# Antibody replacements against a YkoF domain protein

The target is a bacterial thiamin/hydroxymethyl pyrimidine-binding YkoF putative domain-containing protein.

Target sequence: MIQAEVSLYPLKELDIATDINDFLNQLKSTGLDVEFGRMSSIVSGELPQVFDGLKEAFQKIADKKQSVLIIKVSNACPLPKQKR

Starting antibody Fv, numbered sequentially along each chain: VH: QVQLVQSGAEVKKPGASVKVSCKVSGYEDHIVMVHWVRQAPGKGLEWMGGFLLPIGDAIYAQKFQGRVTMTEDTSTDTAYMELSSLRSEDTAVYYCATIRYDIGIGDDYHSNLGMEVWGQGTTVTVSS VL: QSALTQPASVSGSPGQSITISCTGTSSDIGGYNYVSWYQQHPGKAPKLMIYDVSKRASGVSNRFSGSKSGNTASLTISGLQAEDEADYYCSSLTTDNQLVFGTGTKVTVL

Folding the sequences together gives this model.
Amino acid sequence: MIQAEVSLYPLKELDIATDINDFLNQLKSTGLDVEFGRMSSIVSGELPQVFDGLKEAFQKIADKKQSVLIIKVSNACPLPKQKR
Amino acid sequence: QVQLVQSGAEVKKPGASVKVSCKVSGYEDHIVMVHWVRQAPGKGLEWMGGFLLPIGDAIYAQKFQGRVTMTEDTSTDTAYMELSSLRSEDTAVYYCATIRYDIGIGDDYHSNLGMEVWGQGTTVTVSS
Amino acid sequence: QSALTQPASVSGSPGQSITISCTGTSSDIGGYNYVSWYQQHPGKAPKLMIYDVSKRASGVSNRFSGSKSGNTASLTISGLQAEDEADYYCSSLTTDNQLVFGTGTKVTVL
């Protein structure tokens, strides 16, 4: 289990909300645990699944426009337990 | 608690350039769009462009294209606006202002286009 | 270059409500919900009052409200007070990926 803090910044555009929401929705569709935040989102899961999900979601944005994706990854942070 | 502190007043001759600084402090590991807005004496607000600190992406107002350059020093969290080929009508107060990028929280995503924090302004006087 | 149109001045008596209009086109006000309003007292930097058409900025009195209809945005100040005497500017995103300000309105409290 790893945790990644992620932020997407579409470039050359003032109105970025649509692209950020599309990216985050794409991440959710991969089955990763995504916690939305005000400044960034937290993605949790197994290492291959997190990176594959980020790769797929970012590739879709990158095919359309220039962007910056910032990723901070840790295997040492406390992770939320999946409890109901 | 974001704060913007600008460089001091400048007096320039026509044809010269001016470079105004805007030091950003109090932001916590997130990216800040720094906008530049000017106001000539007795006139309204005029948007000059925006710069994504520390990423380095710039969006220039069409009116200033070719004369304005926005840059940064990431080691000091400082944005710069340089205006070249100055004319007397460039006499104005130059403000920096921030929009903090929020990624959003579900259905309650807030706009990032409201300029919430403003620098104190930098007076640039262009006189022949 | 296409400044949003505002009345040059609006006045009212203490306690009254006033409304400031901000008129653009389908390429700015009519096309986006990124309308902001700024208050500026003499010699001061602008202060954000309203963003996203109708959302109040932190610490802004509920006497300030924003709305839009078609290509016109409106700022309403209810319970007018002496401290509301200032210049007011609207702004909007445009389809050309620009921010544009309105021409400005001087509010006078009689």

Every structure and binding outcome here is computed rather than measured.

## VH I55V+I59W and VL Y32R

How does this candidate fare against the starting design? It is predicted to fare worse. VH Val55 still rests on target Val68, and VL Arg32 gains a salt bridge to target Asp15. VH Trp59, however, loses isoleucine's contact with target Glu13. Its bulk may suit that loop poorly, though no replacement is tested alone.

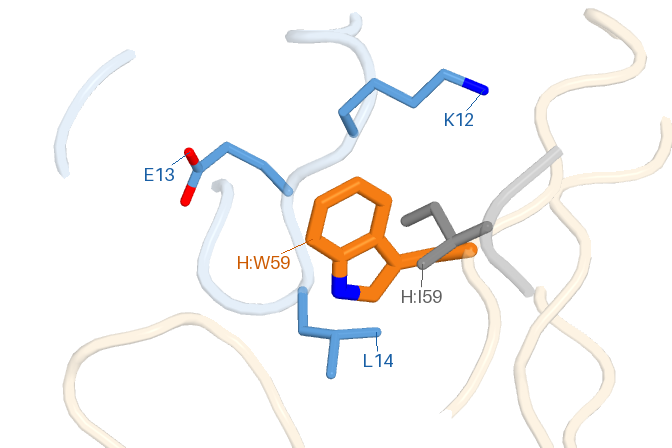
VH I59W beside target Lys12, Glu13 and Leu14, with the old side chain gray, the new one orange and the target blue. Each close-up shows one of several predicted models, with close polar atoms joined by dashes; the description keeps to bonds found in a majority of the models.

## VH I59W+Y109W

What happens to binding with these tryptophans? Predicted binding weakens. They replace VH Ile59, which lies against target Lys12 to Leu14, and VH Tyr109, which grazes target Ala17 and Ile20. No reliable pose emerges, so the new contacts are unknown.

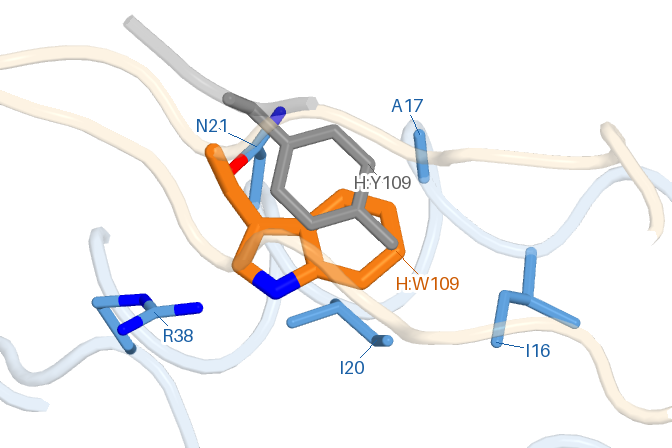
VH Y109W, overlaid on the parent's pose, near target Ile16, Ala17 and Ile20.

## VH I59Y and VL Y34K

Does this pair improve or worsen binding? It worsens predicted binding. VH Tyr59 keeps the loop contacts and adds a hydrogen bond to the target Glu13 backbone. But VL Lys34 loses tyrosine's hydrogen bond and packing with target Asp15, and VL Leu93 also leaves that aspartate. An opposite charge may be a poor substitute for a well-placed ring.

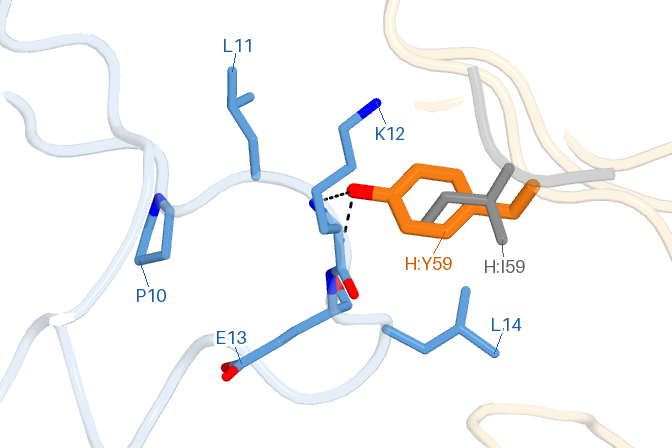
VH I59Y beside target Lys12, Glu13 and Leu14.

## VH D29N+I31V+I105N+G106D

Is binding increased, decreased or unchanged? Increased, by prediction, and this becomes the parent sequence. Where aspartate had no steady contact, VH Asn29 hydrogen-bonds to target Tyr9 and the Met39 backbone and packs against Met39. Its amide can donate hydrogen bonds, which may explain part of the gain. VH Val31 keeps target Tyr9 but loses Ile70, while a glancing contact with target Phe36 passes from VH position 105 to 106.

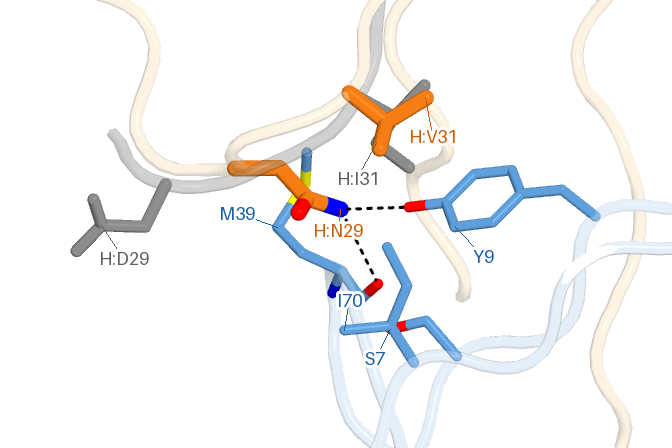
VH I31V+D29N with target Tyr9, Met39 and Ile70.

## VH V31I+D102G and VL Q98R

Can these replacements be made without losing binding? No, binding is expected to drop. VH Ile31 meets target Tyr9 as valine did, and VL position 98 still only brushes target Leu14. VH Gly102 gives up a faint contact with target Arg38, and VL Leu93 loses target Asp15. These small differences leave the cause unclear.

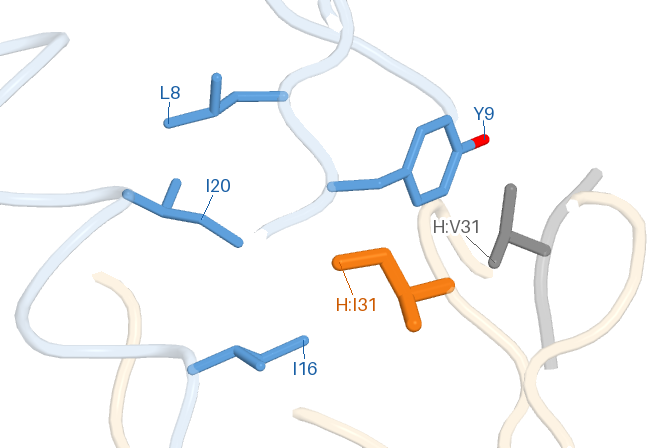
VH V31I, with the parent overlaid on the new pose, near target Tyr9, Ile16 and Ile20.

## VH N29R+L52N and VL L93A

Does this candidate bind more or less tightly? Less tightly, the model suggests. VH Arg29 loses asparagine's hydrogen bonds, VH Asn52 loosens contact with target Tyr9, and VL Ala93 no longer reaches target Leu14 or Asp15. New hydrogen bonds from VH Tyr109 and Ser111 apparently cannot compensate.

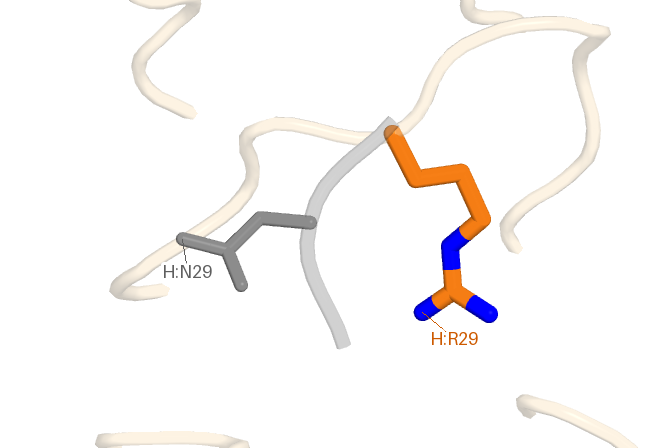
VH N29R, with the parent overlaid on the new pose and no target residue near enough to draw.

## VH M33R+D106Y+D108N

How does this trio compare with the parent sequence? It is predicted to fare better and is carried forward. Unlike methionine, VH Arg33 engages the target, hydrogen-bonding to the Glu13 backbone and lying against Leu14. VH Tyr106 skims target Asn21 and Phe36, while VH Asn108 loses aspartate's faint contacts. The added grip on the loop may help, but the pose also shifts, so credit is uncertain.

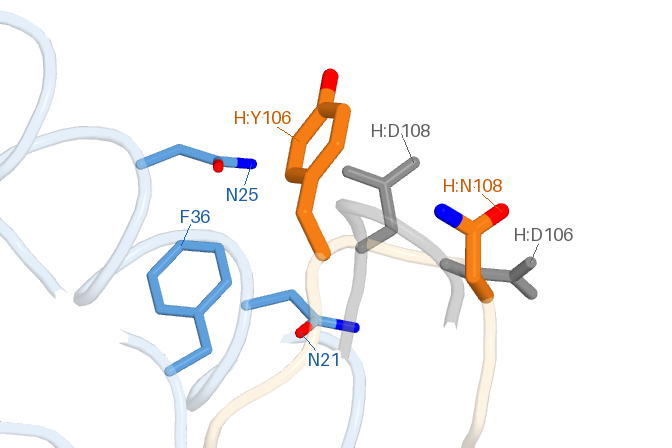
VH D106Y+D108N, with the parent overlaid on the new pose, near target Asn21, Asn25 and Phe36.

## VH G104Y+N112D

What does this pair do to binding? Predicted binding improves, giving a new parent sequence. Direct contacts are light: VH Tyr104 grazes target Phe36 and Gly37 where glycine had no steady partner, and VH Asp112 brushes target Tyr9, Leu14 and Ile16 instead of Ala17.

The benefit may be indirect. The pose shifts, bringing VH His30, Leu52 and Tyr101 against target Gln82, Tyr9 and Met39, respectively.

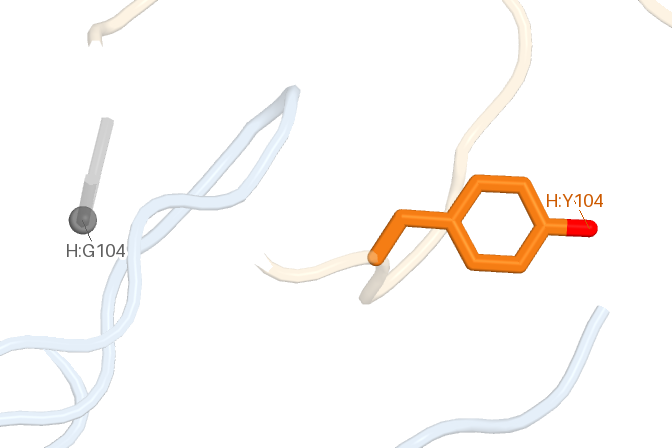
VH G104Y, with the parent overlaid on the new pose and no target residue near enough to draw.

## VH Y27L+N105H+L113V

Do these replacements help or harm binding? They harm it in the prediction. VH His105 preserves contact with target Glu35, but VH Leu27 loses target Met39 and VH Val113 scarcely reaches target Leu14. Both smaller side chains probably leave hydrophobic surface less well covered.

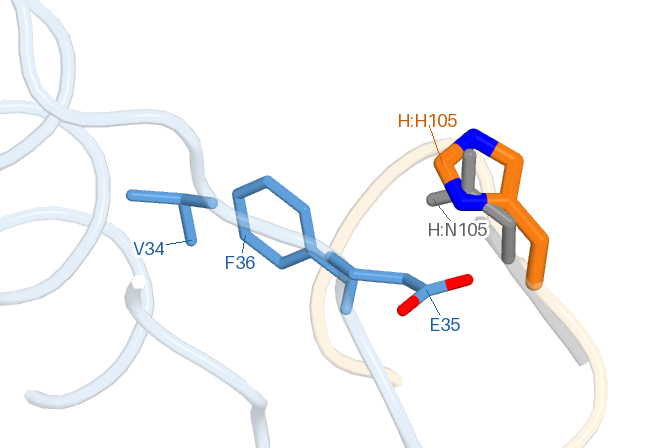
VH N105H beside target Val34, Glu35 and Phe36.

## VH L52I+Y106Q

Does binding rise, fall or stay level? Computed binding falls. VH Ile52 still meets target Tyr9, but VH Gln106 loses tyrosine's packing against target Phe36 and Gly37. Contacts with target Glu35, Arg38 and Gln82 also go, suggesting that the ring helps seat the surrounding interface.

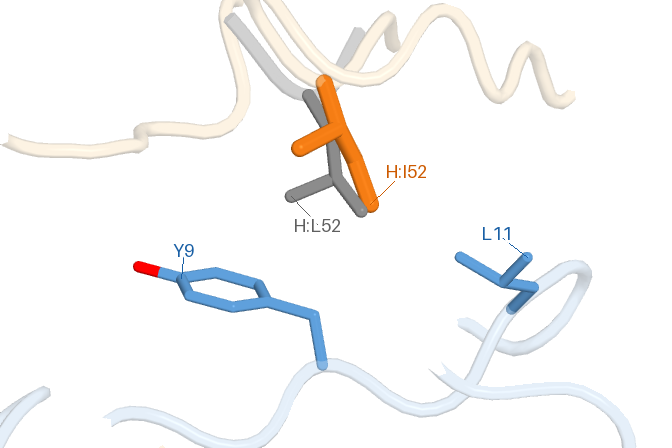
VH L52I beside target Tyr9 and Leu11.

## VH I99Y+R100Y+D107Y+E116Y

Can these tyrosines go in without costing binding? No, a large drop is predicted. None contacts the target steadily. Of the residues replaced, only VH Ile99 packed firmly, against target Arg38 and Met39, so its loss is a plausible contributor. VH Ser111 also loses its backbone hydrogen bond to target Arg38.

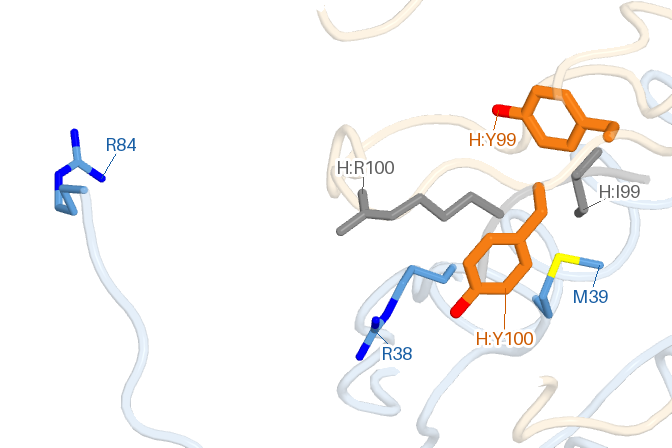
VH I99Y+R100Y with target Arg38, Met39 and Arg84.

## VH I55P+D57S+Y106W

Is the target held more or less tightly after these replacements? Far less tightly, by prediction, and without a dependable pose. VH Asp57 had packed against target Leu11 and Lys12, holding the lysine by a salt bridge and a hydrogen bond to its backbone. Serine cannot supply that charge. The other replacements may disturb packing at target Val68 and Phe36.

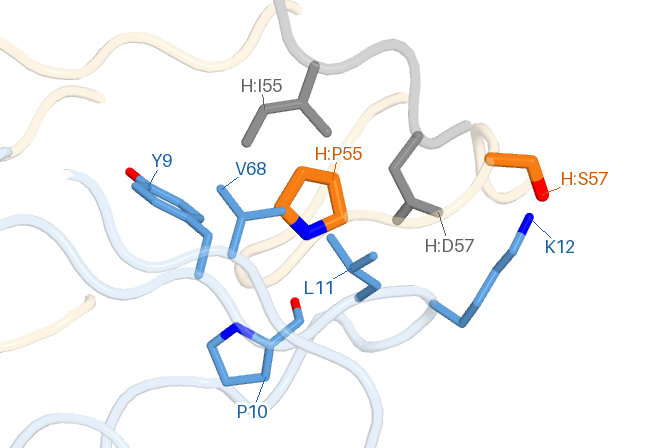
VH I55P+D57S, overlaid on the parent's pose, near target Leu11, Lys12 and Val68.

## VH I103L+Y106D+N108D

How does this candidate measure up to the parent sequence? It is predicted to fare worse. VH Leu103 loses isoleucine's contact with target Lys83, and VH Asp106 only skims target Phe36 and Gly37. VH Asp108 gains a backbone hydrogen bond to target Asn21, and VH Glu116 a salt bridge to target Arg38, but these seem not to offset the losses.

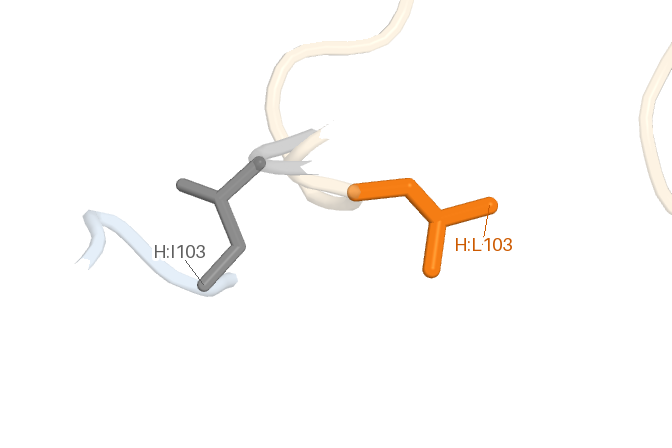
VH I103L, with the parent overlaid on the new pose and no target residue near enough to draw.

## VH D57K+D112H+L113F

What happens to binding with this set? It is predicted to become much weaker, and the model settles on no trustworthy pose. VH Lys57 would turn attraction to target Lys12 into repulsion. The larger VH His112 and Phe113 might also crowd target Leu14.

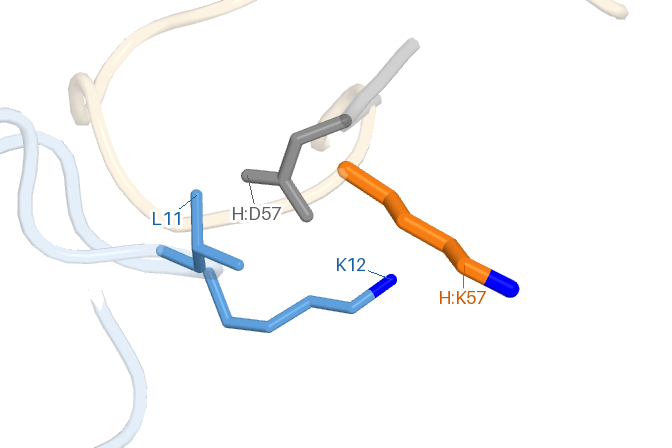
VH D57K, overlaid on the parent's pose, near target Leu11 and Lys12.

## VH D57S+I99L+N108L and VL N97K

Does this combination improve or worsen binding? It greatly worsens predicted binding, leaving the pose uncertain. It removes the VH Asp57 charge along with VL Asn97, which hydrogen-bonded to the backbone of target Lys12 and Leu14. Every candidate replacing VH Asp57 does far worse, suggesting an anchor, although other replacements always accompany it.

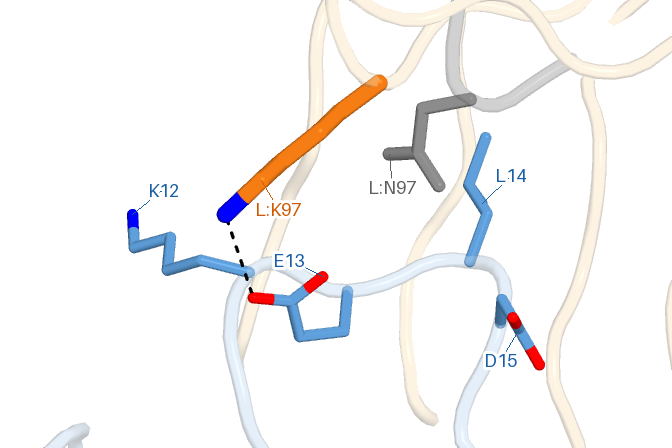
VL N97K beside target Lys12, Glu13, Leu14 and Asp15.

## VH D102N+Y106D+N108E

Is binding stronger, weaker or the same? Weaker, as modelled. VH Asn102 and Glu108 remain marginal contacts, while VH Asp106 loses target Phe36 and Gly37 and the pose shifts. This again suggests that tyrosine covers that patch better than a small acid does.

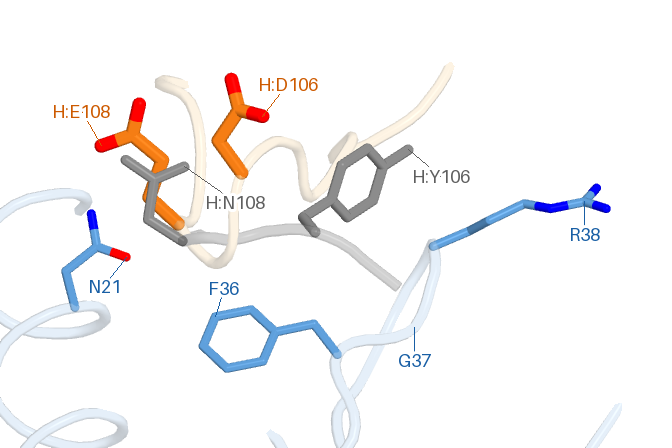
VH N108E+Y106D with target Asn21, Phe36, Gly37 and Arg38.

## VH I59Q+I99D

Can these replacements be adopted while keeping binding? No, it is expected to fall sharply. VH Gln59 retains its loop contacts and adds a hydrogen bond to the target Glu13 backbone. VH Asp99 loses target Arg38 and Met39, and the pose shifts, with VH Glu28 now pairing with that arginine. Position 99 seems to need nonpolar packing more than a complementary charge.

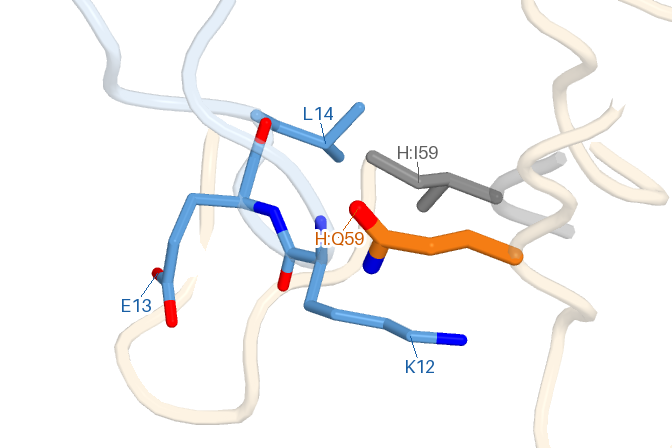
VH I59Q beside target Lys12, Glu13 and Leu14.

## What the predictions favor

The best design carries VH D29N+I31V+M33R+G104Y+I105N+G106Y+D108N+N112D, with VL unchanged. It is predicted to bind far better than the start, with a confidently modelled interface.

Final sequence: VH: QVQLVQSGAEVKKPGASVKVSCKVSGYENHVVRVHWVRQAPGKGLEWMGGFLLPIGDAIYAQKFQGRVTMTEDTSTDTAYMELSSLRSEDTAVYYCATIRYDIYNYDNYHSDLGMEVWGQGTTVTVSS VL: QSALTQPASVSGSPGQSITISCTGTSSDIGGYNYVSWYQQHPGKAPKLMIYDVSKRASGVSNRFSGSKSGNTASLTISGLQAEDEADYYCSSLTTDNQLVFGTGTKVTVL

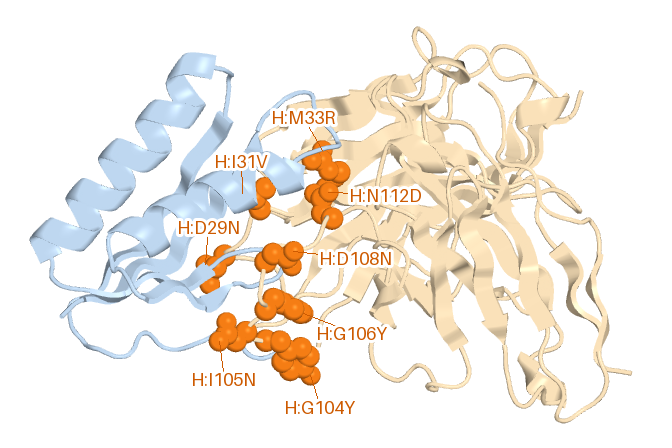
The final complex, with the target pale blue, the antibody pale orange and side chains differing from the start as orange spheres.

The predictions favor a close grip on the target loop from Leu11 to Asp15. An acid at VH 57 pairs with target Lys12, while VH Arg33 and VL Asn97 hydrogen-bond to the loop's backbone. Hydrophobic VH Trp47, Ile59 and Leu113, with VL Leu93, surround target Leu14, and VL Tyr34 holds target Asp15.

Elsewhere they favor fitted packing: aliphatic VH Val31 and Leu52 on target Tyr9, VH Tyr27 and Ile99 on target Met39, and a tyrosine at VH 106 over target Phe36 and Gly37.

They disfavor removing or reversing the VH 57 charge, shrinking the side chains around target Leu14, putting large rings at VH 59 or 99, and trading packed side chains for charged ones. Because replacements always come in groups, each preference remains an inference.